Changes to a minibinder against nucleoid-associated protein HMPREF9488_01947

The target was nucleoid-associated protein HMPREF9488_01947 from Erysipelotrichales.

Target sequence: MNFANLVQQAQQMQKKVAKAKKKFDEKEFDIASQNDIITGKIKGSLEITELHIDQSMMCTEHQEDVQDLLMITLNQMIKKINDEREDTVNKVTNGVDVSAFL

Starting binder sequence: SREMLRRLRQALRESRATQERIIGRGKANPRDIAAVRRALAAFEDAIDNGDPEPVIESRLFLVYFYLDLLAAQ

Here is the predicted structure of the unmutated complex.
């Protein structure tokens, strides 16, 4: 076992993972519900940068439907982005478990 | 070998000292502190259990990985 090589390999891997995570945080994803009632943009950091609701749904009669659709749409995007972040990092680490960093 | 075990135990002690020094700076994220502690425990267990060298090496790699992460905070 070469301890100095392990230190160097771990440092290189940590830098690669940090770089990949930072790059992923800046990626932009499109938000789109069924029928495009809700659209927008969300970053890999989970920052929502644009959010649009179809004007025909902006009334008291549709309030609960819009709220439900927002929750479903945003939660699905958050799960997708979290899964993609994990996949991106796993490709960098060749499957070495660094999940506590994510 | 006895020499390898001594060097592994030394690496464990040095890594624990490094963790304590970094935690003492007061900037470390609690989740990342917990990750280092889990990595140290797994490394110690692999040594104590007499696991194959590739397993021990894998555990030590993660100790160094998470220590670098902790130090970068």
């Amino acid at each position: 076992m070469n301890f100095a090589n392990l230190v160097q390999q771990a440092q290189q891997m940590q830098k690669k993972v940090a770089k990949a995570k930072k790059k992923f945080d800046e990626k932009e994803f499109d938000i789109a519900s069924q029928n495009d009632i809700i659209t927008g943009k969300i970053k890999g950091s989970l920052e929502i940068t644009e959010l649009h609701i179809d004007q025909s749904m902006m009334c008291t009669e549709h309030q609960e439907d819009v709220q439900d659709l927002l929750m479903i749409t945003l939660n699905q995007m958050i799960k997708k982005i979290n899964d993609e972040r994990e996949d991106t990092v796993n490709k960098v680490t060749n499957g070495v478990d660094v999940s506590a960093f994510l | 070998s006895r020499e390898m075990l001594r060097r592994l135990r030394q690496a464990l002690r040095e890594s624990r000292a490094t963790q304590e020094r970094i935690i003492g700076r007061g900037k470390a994220n609690p989740r990342d502190i917990a990750a280092v502690r889990r990595a140290l425990a797994a490394f110690e267990d692999a040594i104590d259990n007499g696991d194959p060298e590739p397993v021990i090496e894998s555990r030590l790699f993660l100790v160094y990985f998470y220590l670098d992460l902790l130090a970068a905070q």

All structures and binding outcomes here were predicted by computation, and none was measured in an experiment.

The first mutant carried E53→Y in the binder's third helix. The glutamate had rested against target M1 and hydrogen-bonded to its backbone. Predicted binding after E53→Y was sharply reduced, so the starting design remained the running best. The mutant could not be placed reliably on the target. A bulky aromatic ring may have been unable to reproduce the glutamate's polar contact.

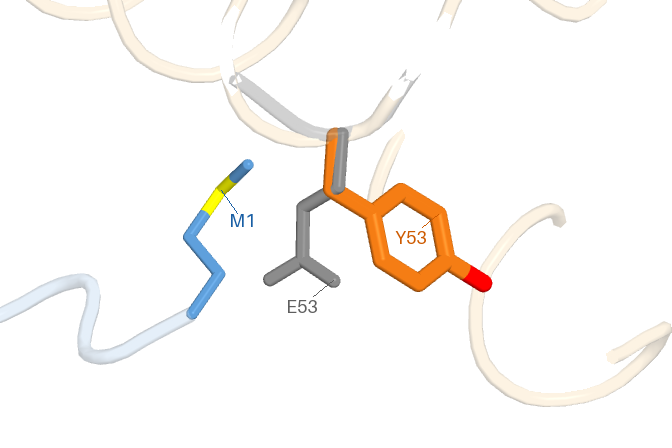
Binder change E53→Y overlaid on the earlier pose beside target M1, with the old side chain gray, the new one orange and the target residue blue. Throughout, dashed lines are the polar contacts of just the one model drawn; the description keeps to bonds found in a majority of the models.

The change I56→G, one turn along the same helix, removed another side chain that touched target M1. With I56→G, the binder was expected to bind far less tightly than the running best. No dependable complex emerged. Glycine offers the methionine no side chain to lean on and tends to loosen helices, and either effect could have contributed.

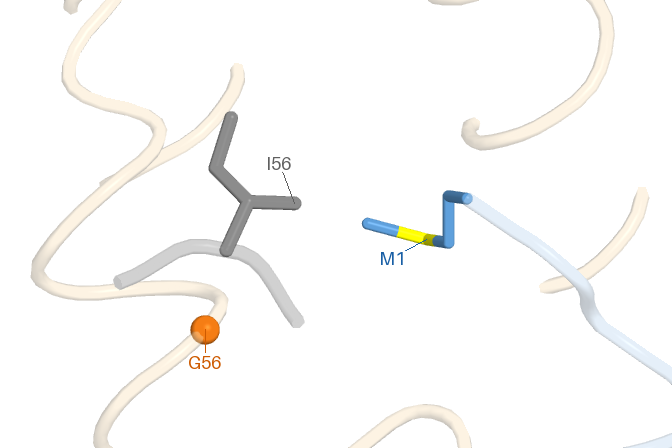
Binder change I56→G overlaid on the earlier pose beside target M1.

The next mutant combined Y64→V and Y66→I in the third helix. Binder Y64 had contacted target L6 and V7, and binder Y66 had met target A100. Against the running best, the pair was predicted to be far worse. Its position on the target was uncertain. Both replacements are shorter and branch near the backbone, which may have cost reach and helix stability, but neither could be blamed individually.

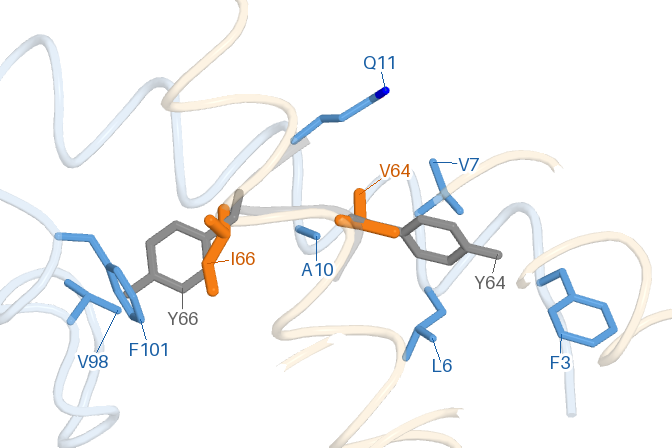
Binder changes Y64→V and Y66→I, with target residues including L6, V7, V98 and F101.

In the binder's second helix, D32→Y replaced an aspartate that only grazed target A100. Here D32→Y raised predicted binding greatly, and the mutant became the running best. The tyrosine lay against target A100 and F101 and hydrogen-bonded to the backbone of F101. Binder A35 also reached target F101, binder F65 reached target V96, and binder Y66 shifted from target A100 to D97. A large ring with a polar tip probably suited this loop, which offers both nonpolar side chains and backbone groups, better than a short, charged residue did.

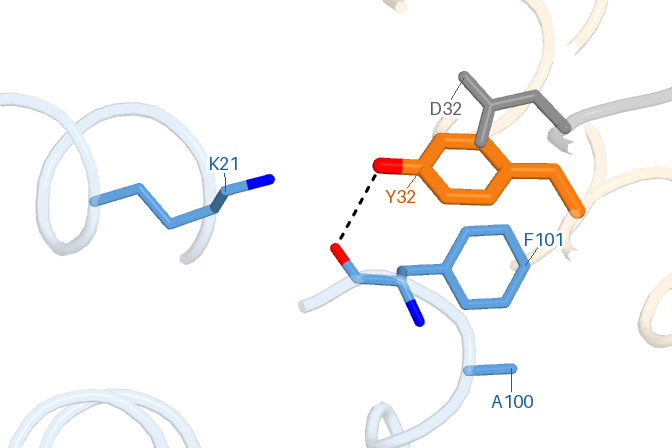
Binder change D32→Y with target K21, A100 and F101.

With Y32 carried forward, F65→L altered a third-helix ring that touched A10, M13, Q14 and V17 on the target's helix and V96 and V98 in its loop. For F65→L, the predicted verdict was neutral, and the running best stood. Leucine kept only target M13 and Q14, while binder L69 picked up target V98. The ring's full reach was apparently dispensable, perhaps because this neighbor partly compensated.

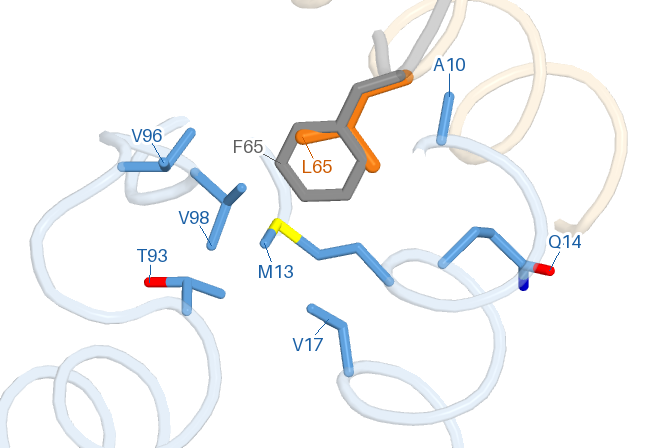
Binder change F65→L, with target residues including M13, Q14, V17, V96 and V98.

The change F65→A cut the same phenylalanine, which spanned the target's helix and loop, down to a methyl group. Computed binding after F65→A fell far below that of the running best, and no trustworthy bound arrangement was found. Since leucine had been tolerated, the position seemed to need some hydrophobic bulk, though not necessarily a ring.

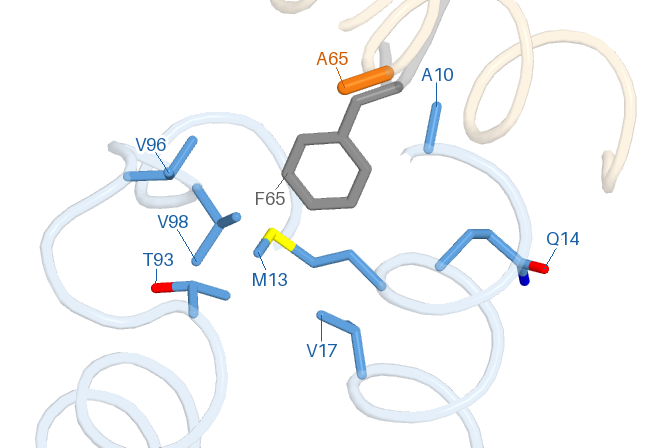
Binder change F65→A overlaid on the earlier pose, with target residues including M13, Q14, V17 and V98.

Another mutant, E53→K, reversed the charge of the binder glutamate that hydrogen-bonded to the backbone of target M1. With E53→K, the binder was expected to hold the target much less tightly than the running best did. Its contacts could not be assigned with confidence. Tyrosine and lysine both lack a carboxylate, so the two results suggested that the start of the target chain favors a negatively charged hydrogen-bond acceptor.

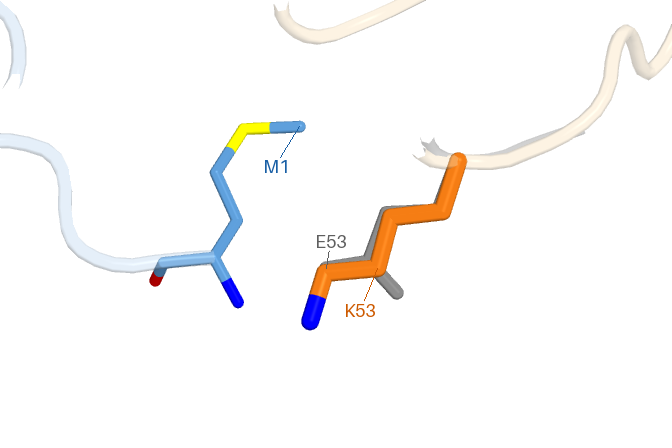
Binder change E53→K overlaid on the earlier pose beside target M1.

The changes F61→T and F65→I came together in the third helix. Binder F61 had covered target Q9, A10 and M13, next to the patch under binder F65. Compared with the running best, this mutant was modelled as much worse. Threonine retained target A10 and M13, and isoleucine retained target Q14, V17 and V98. Despite some new contacts elsewhere, binder Y32 lost its hydrogen bond to target F101, and binder L60 left target F3. Smaller, branched side chains may have shifted how the binder sat, although their effects were not separated.

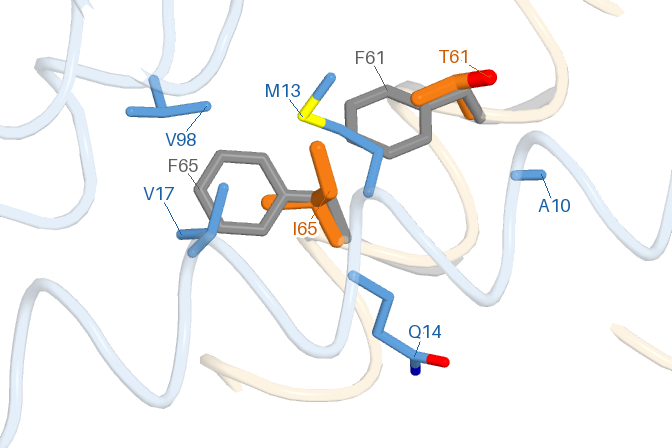
Binder changes F61→T and F65→I, with the old binder overlaid on the new pose near target A10, M13, Q14, V17 and V98.

The next mutant paired L40→I with F65→L. Binder L40, in the second helix, had no consistent contact with the target, whereas binder F65 bridged the target's helix and loop. Here the pair raised predicted binding, and both changes were carried forward in the new running best. As before, binder L65 touched target M13 and Q14, and binder L69 gained target V98. Because F65→L alone had been neutral, the gain pointed to L40→I, by itself or in combination. Binder I40 made no lasting target contact either, so the contacts did not explain the improvement.

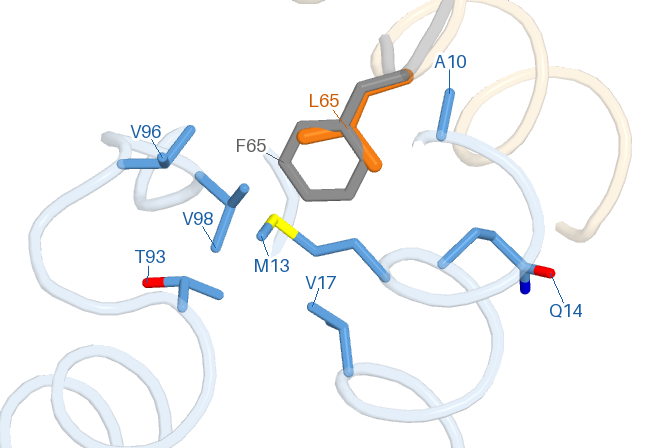
Binder change F65→L from the paired mutant, with target residues including M13, Q14, V17 and V98.

The changes A11→W and D68→T involved the binder's first and third helices. The alanine had touched target F3, while the aspartate had met target Q14 and hydrogen-bonded to the backbone of target Q11. For this pair, the predicted verdict was strongly unfavorable, and neither change was kept. Tryptophan found no stable partner, and threonine touched target Q11 and Q14 without the hydrogen bond. Binder M4 and R7 lost target F3, and binder E53 lost its hydrogen bond to target M1. Crowding by the tryptophan, the missing bonds, or both could have been responsible.

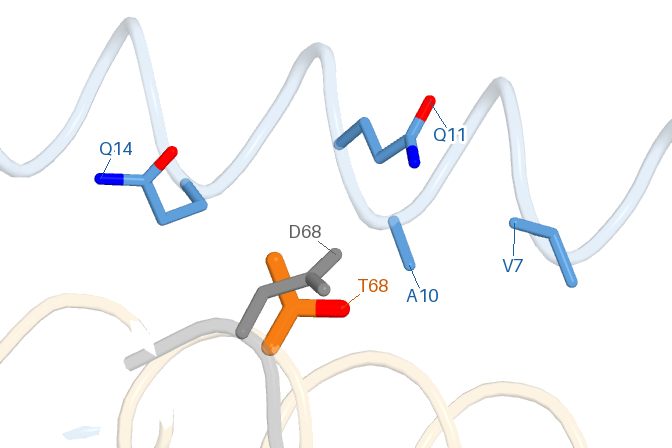
Binder change D68→T with target V7, A10, Q11 and Q14.

The single change D68→E lengthened the acidic side chain that met target Q14 and the backbone of target Q11. Predicted binding after D68→E was essentially unchanged, so the running best kept its aspartate. Glutamate hydrogen-bonded to target Q11 and lay against both glutamines, while binder L65 gained target A10 and binder A72 gained target Q14. This polar patch seemed to accept either acid, and the added contacts brought no evident benefit.

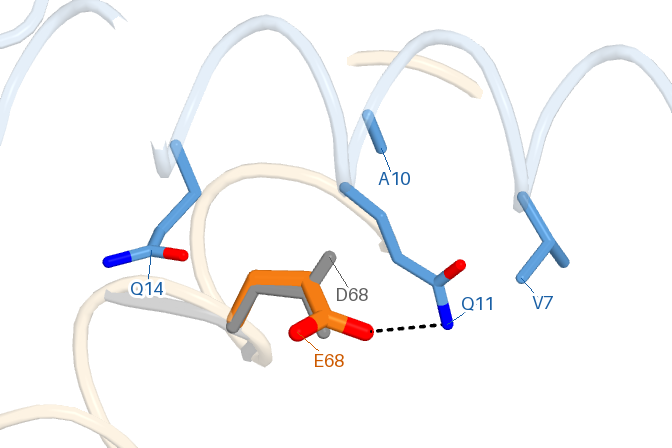
Binder change D68→E with target V7, A10, Q11 and Q14.

Another mutant joined I56→H, at the isoleucine touching target M1, with D68→N, at the aspartate beside target Q11 and Q14. With both changes, the binder was expected to bind far more weakly than the running best. Histidine made no persistent contact, and asparagine kept only target Q14. Binder M4 parted from target M1, binder A11 left target F3, and binder R31 lost a hydrogen bond to the backbone of target S99. Losing a hydrophobic side chain at one site or an acid at the other may have mattered.

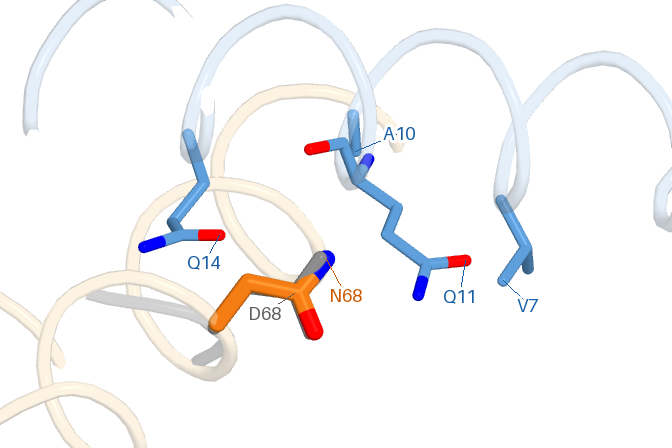
Binder change D68→N with target V7, A10, Q11 and Q14.

The change F61→L replaced the binder ring lying across target Q9, A10 and M13. Set against the running best, F61→L was predicted to be far worse, with no well-defined binding position. Unlike binder position 65, this site did not tolerate leucine, perhaps because it needed a broad, flat face against the target's helix. That reading also fitted the earlier mutant containing F61→T.

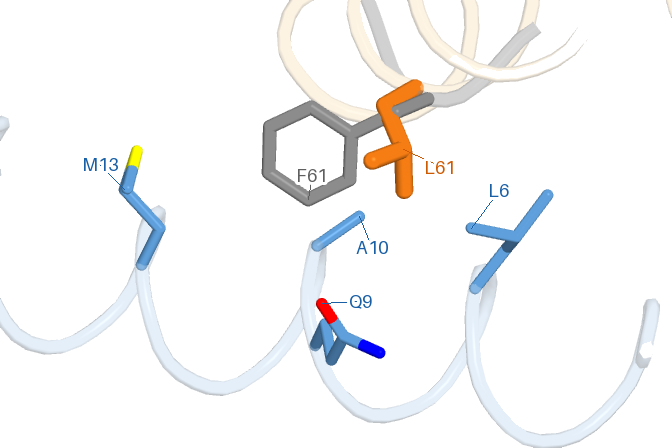
Binder change F61→L overlaid on the earlier pose with target L6, Q9, A10 and M13.

In the second helix, A35→M enlarged a small binder residue that touched target F101. Here A35→M lowered predicted binding steeply and was not kept. The modelled complex was too uncertain to interpret. Alanine may have left room for the target's phenylalanine to settle beside binder Y32, in space that methionine would fill.

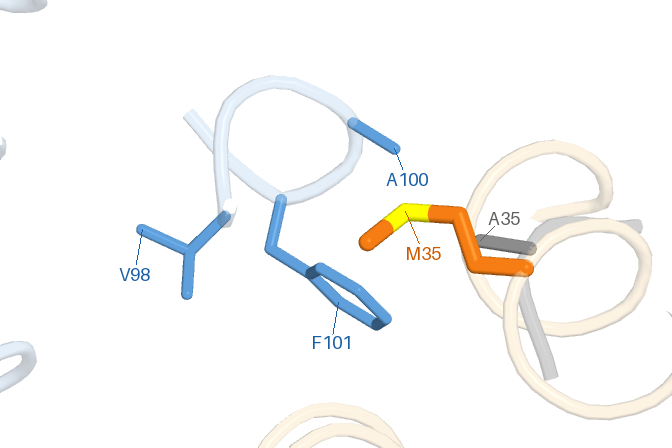
Binder change A35→M overlaid on the earlier pose with target V98, A100 and F101.

The changes Y32→W and Y64→I replaced two binder tyrosines. The first had engaged target A100 and F101, and the second target L6 and V7. For this pair, the computed verdict was heavily unfavorable, and the running best stood. Tryptophan touched only target F101, without the hydrogen bond, while isoleucine met target F3, V7 and A10. Binder E53 and I56 no longer nestled against target M1, and binder L8 left target F3. Either the missing hydroxyl or altered packing along the target's helix could have caused the decline.

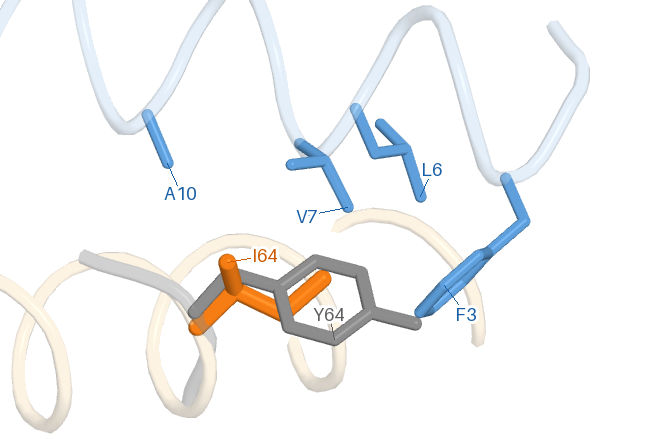
Binder change Y64→I with target F3, L6, V7 and A10.

A mutant with A11→V and L65→A enlarged the binder alanine beside target F3 and shortened the leucine against target M13 and Q14. Predicted binding after these changes was greatly reduced, and neither was kept. No convincing placement emerged. The result agreed with the earlier alanine at binder position 65, although crowding by valine may also have contributed.

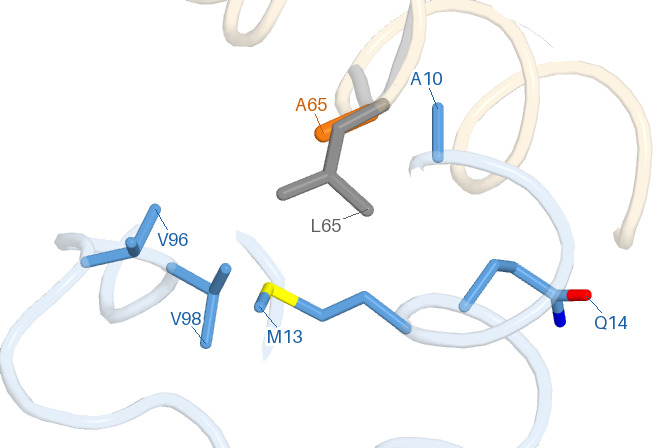
Binder change L65→A overlaid on the earlier pose with target A10, M13, Q14, V96 and V98.

The best design overall carried D32→Y, L40→I and F65→L. It had a confidently modelled interface and was predicted to bind far better than the start.

Final binder sequence: SREMLRRLRQALRESRATQERIIGRGKANPRYIAAVRRAIAAFEDAIDNGDPEPVIESRLFLVYLYLDLLAAQ

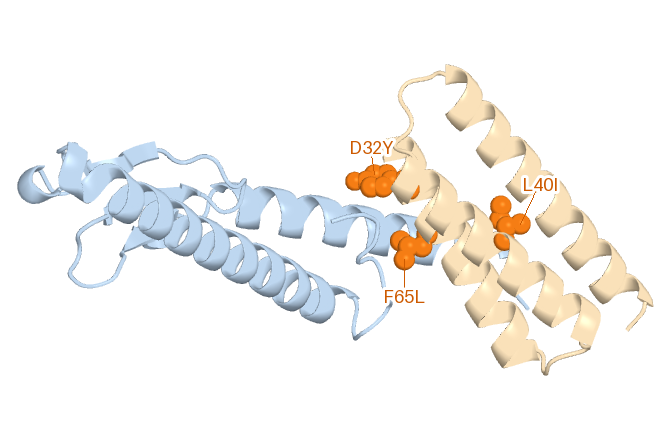
The whole final complex, with the target pale blue, the binder pale orange and the side chains that differ from the start as orange spheres.

The predictions favored a binder that engaged three parts of this target. Around target M1 and F3, they favored an acid at binder position 53, a hydrophobic side chain at 56 and probably a small residue at 11. Along the target's helix, they favored phenylalanine at binder position 61 and leucine or phenylalanine at 65, with either acid at 68 and, less certainly, tyrosine at 64. At the target loop containing A100 and F101, they favored tyrosine at binder position 32 beside a small alanine at 35. Away from the interface, binder I40 appeared helpful alongside L65.

The predictions argued against removing the binder's acid at 53, placing glycine at 56, giving up the ring at 61, shrinking 65 to alanine or adding bulk at 35.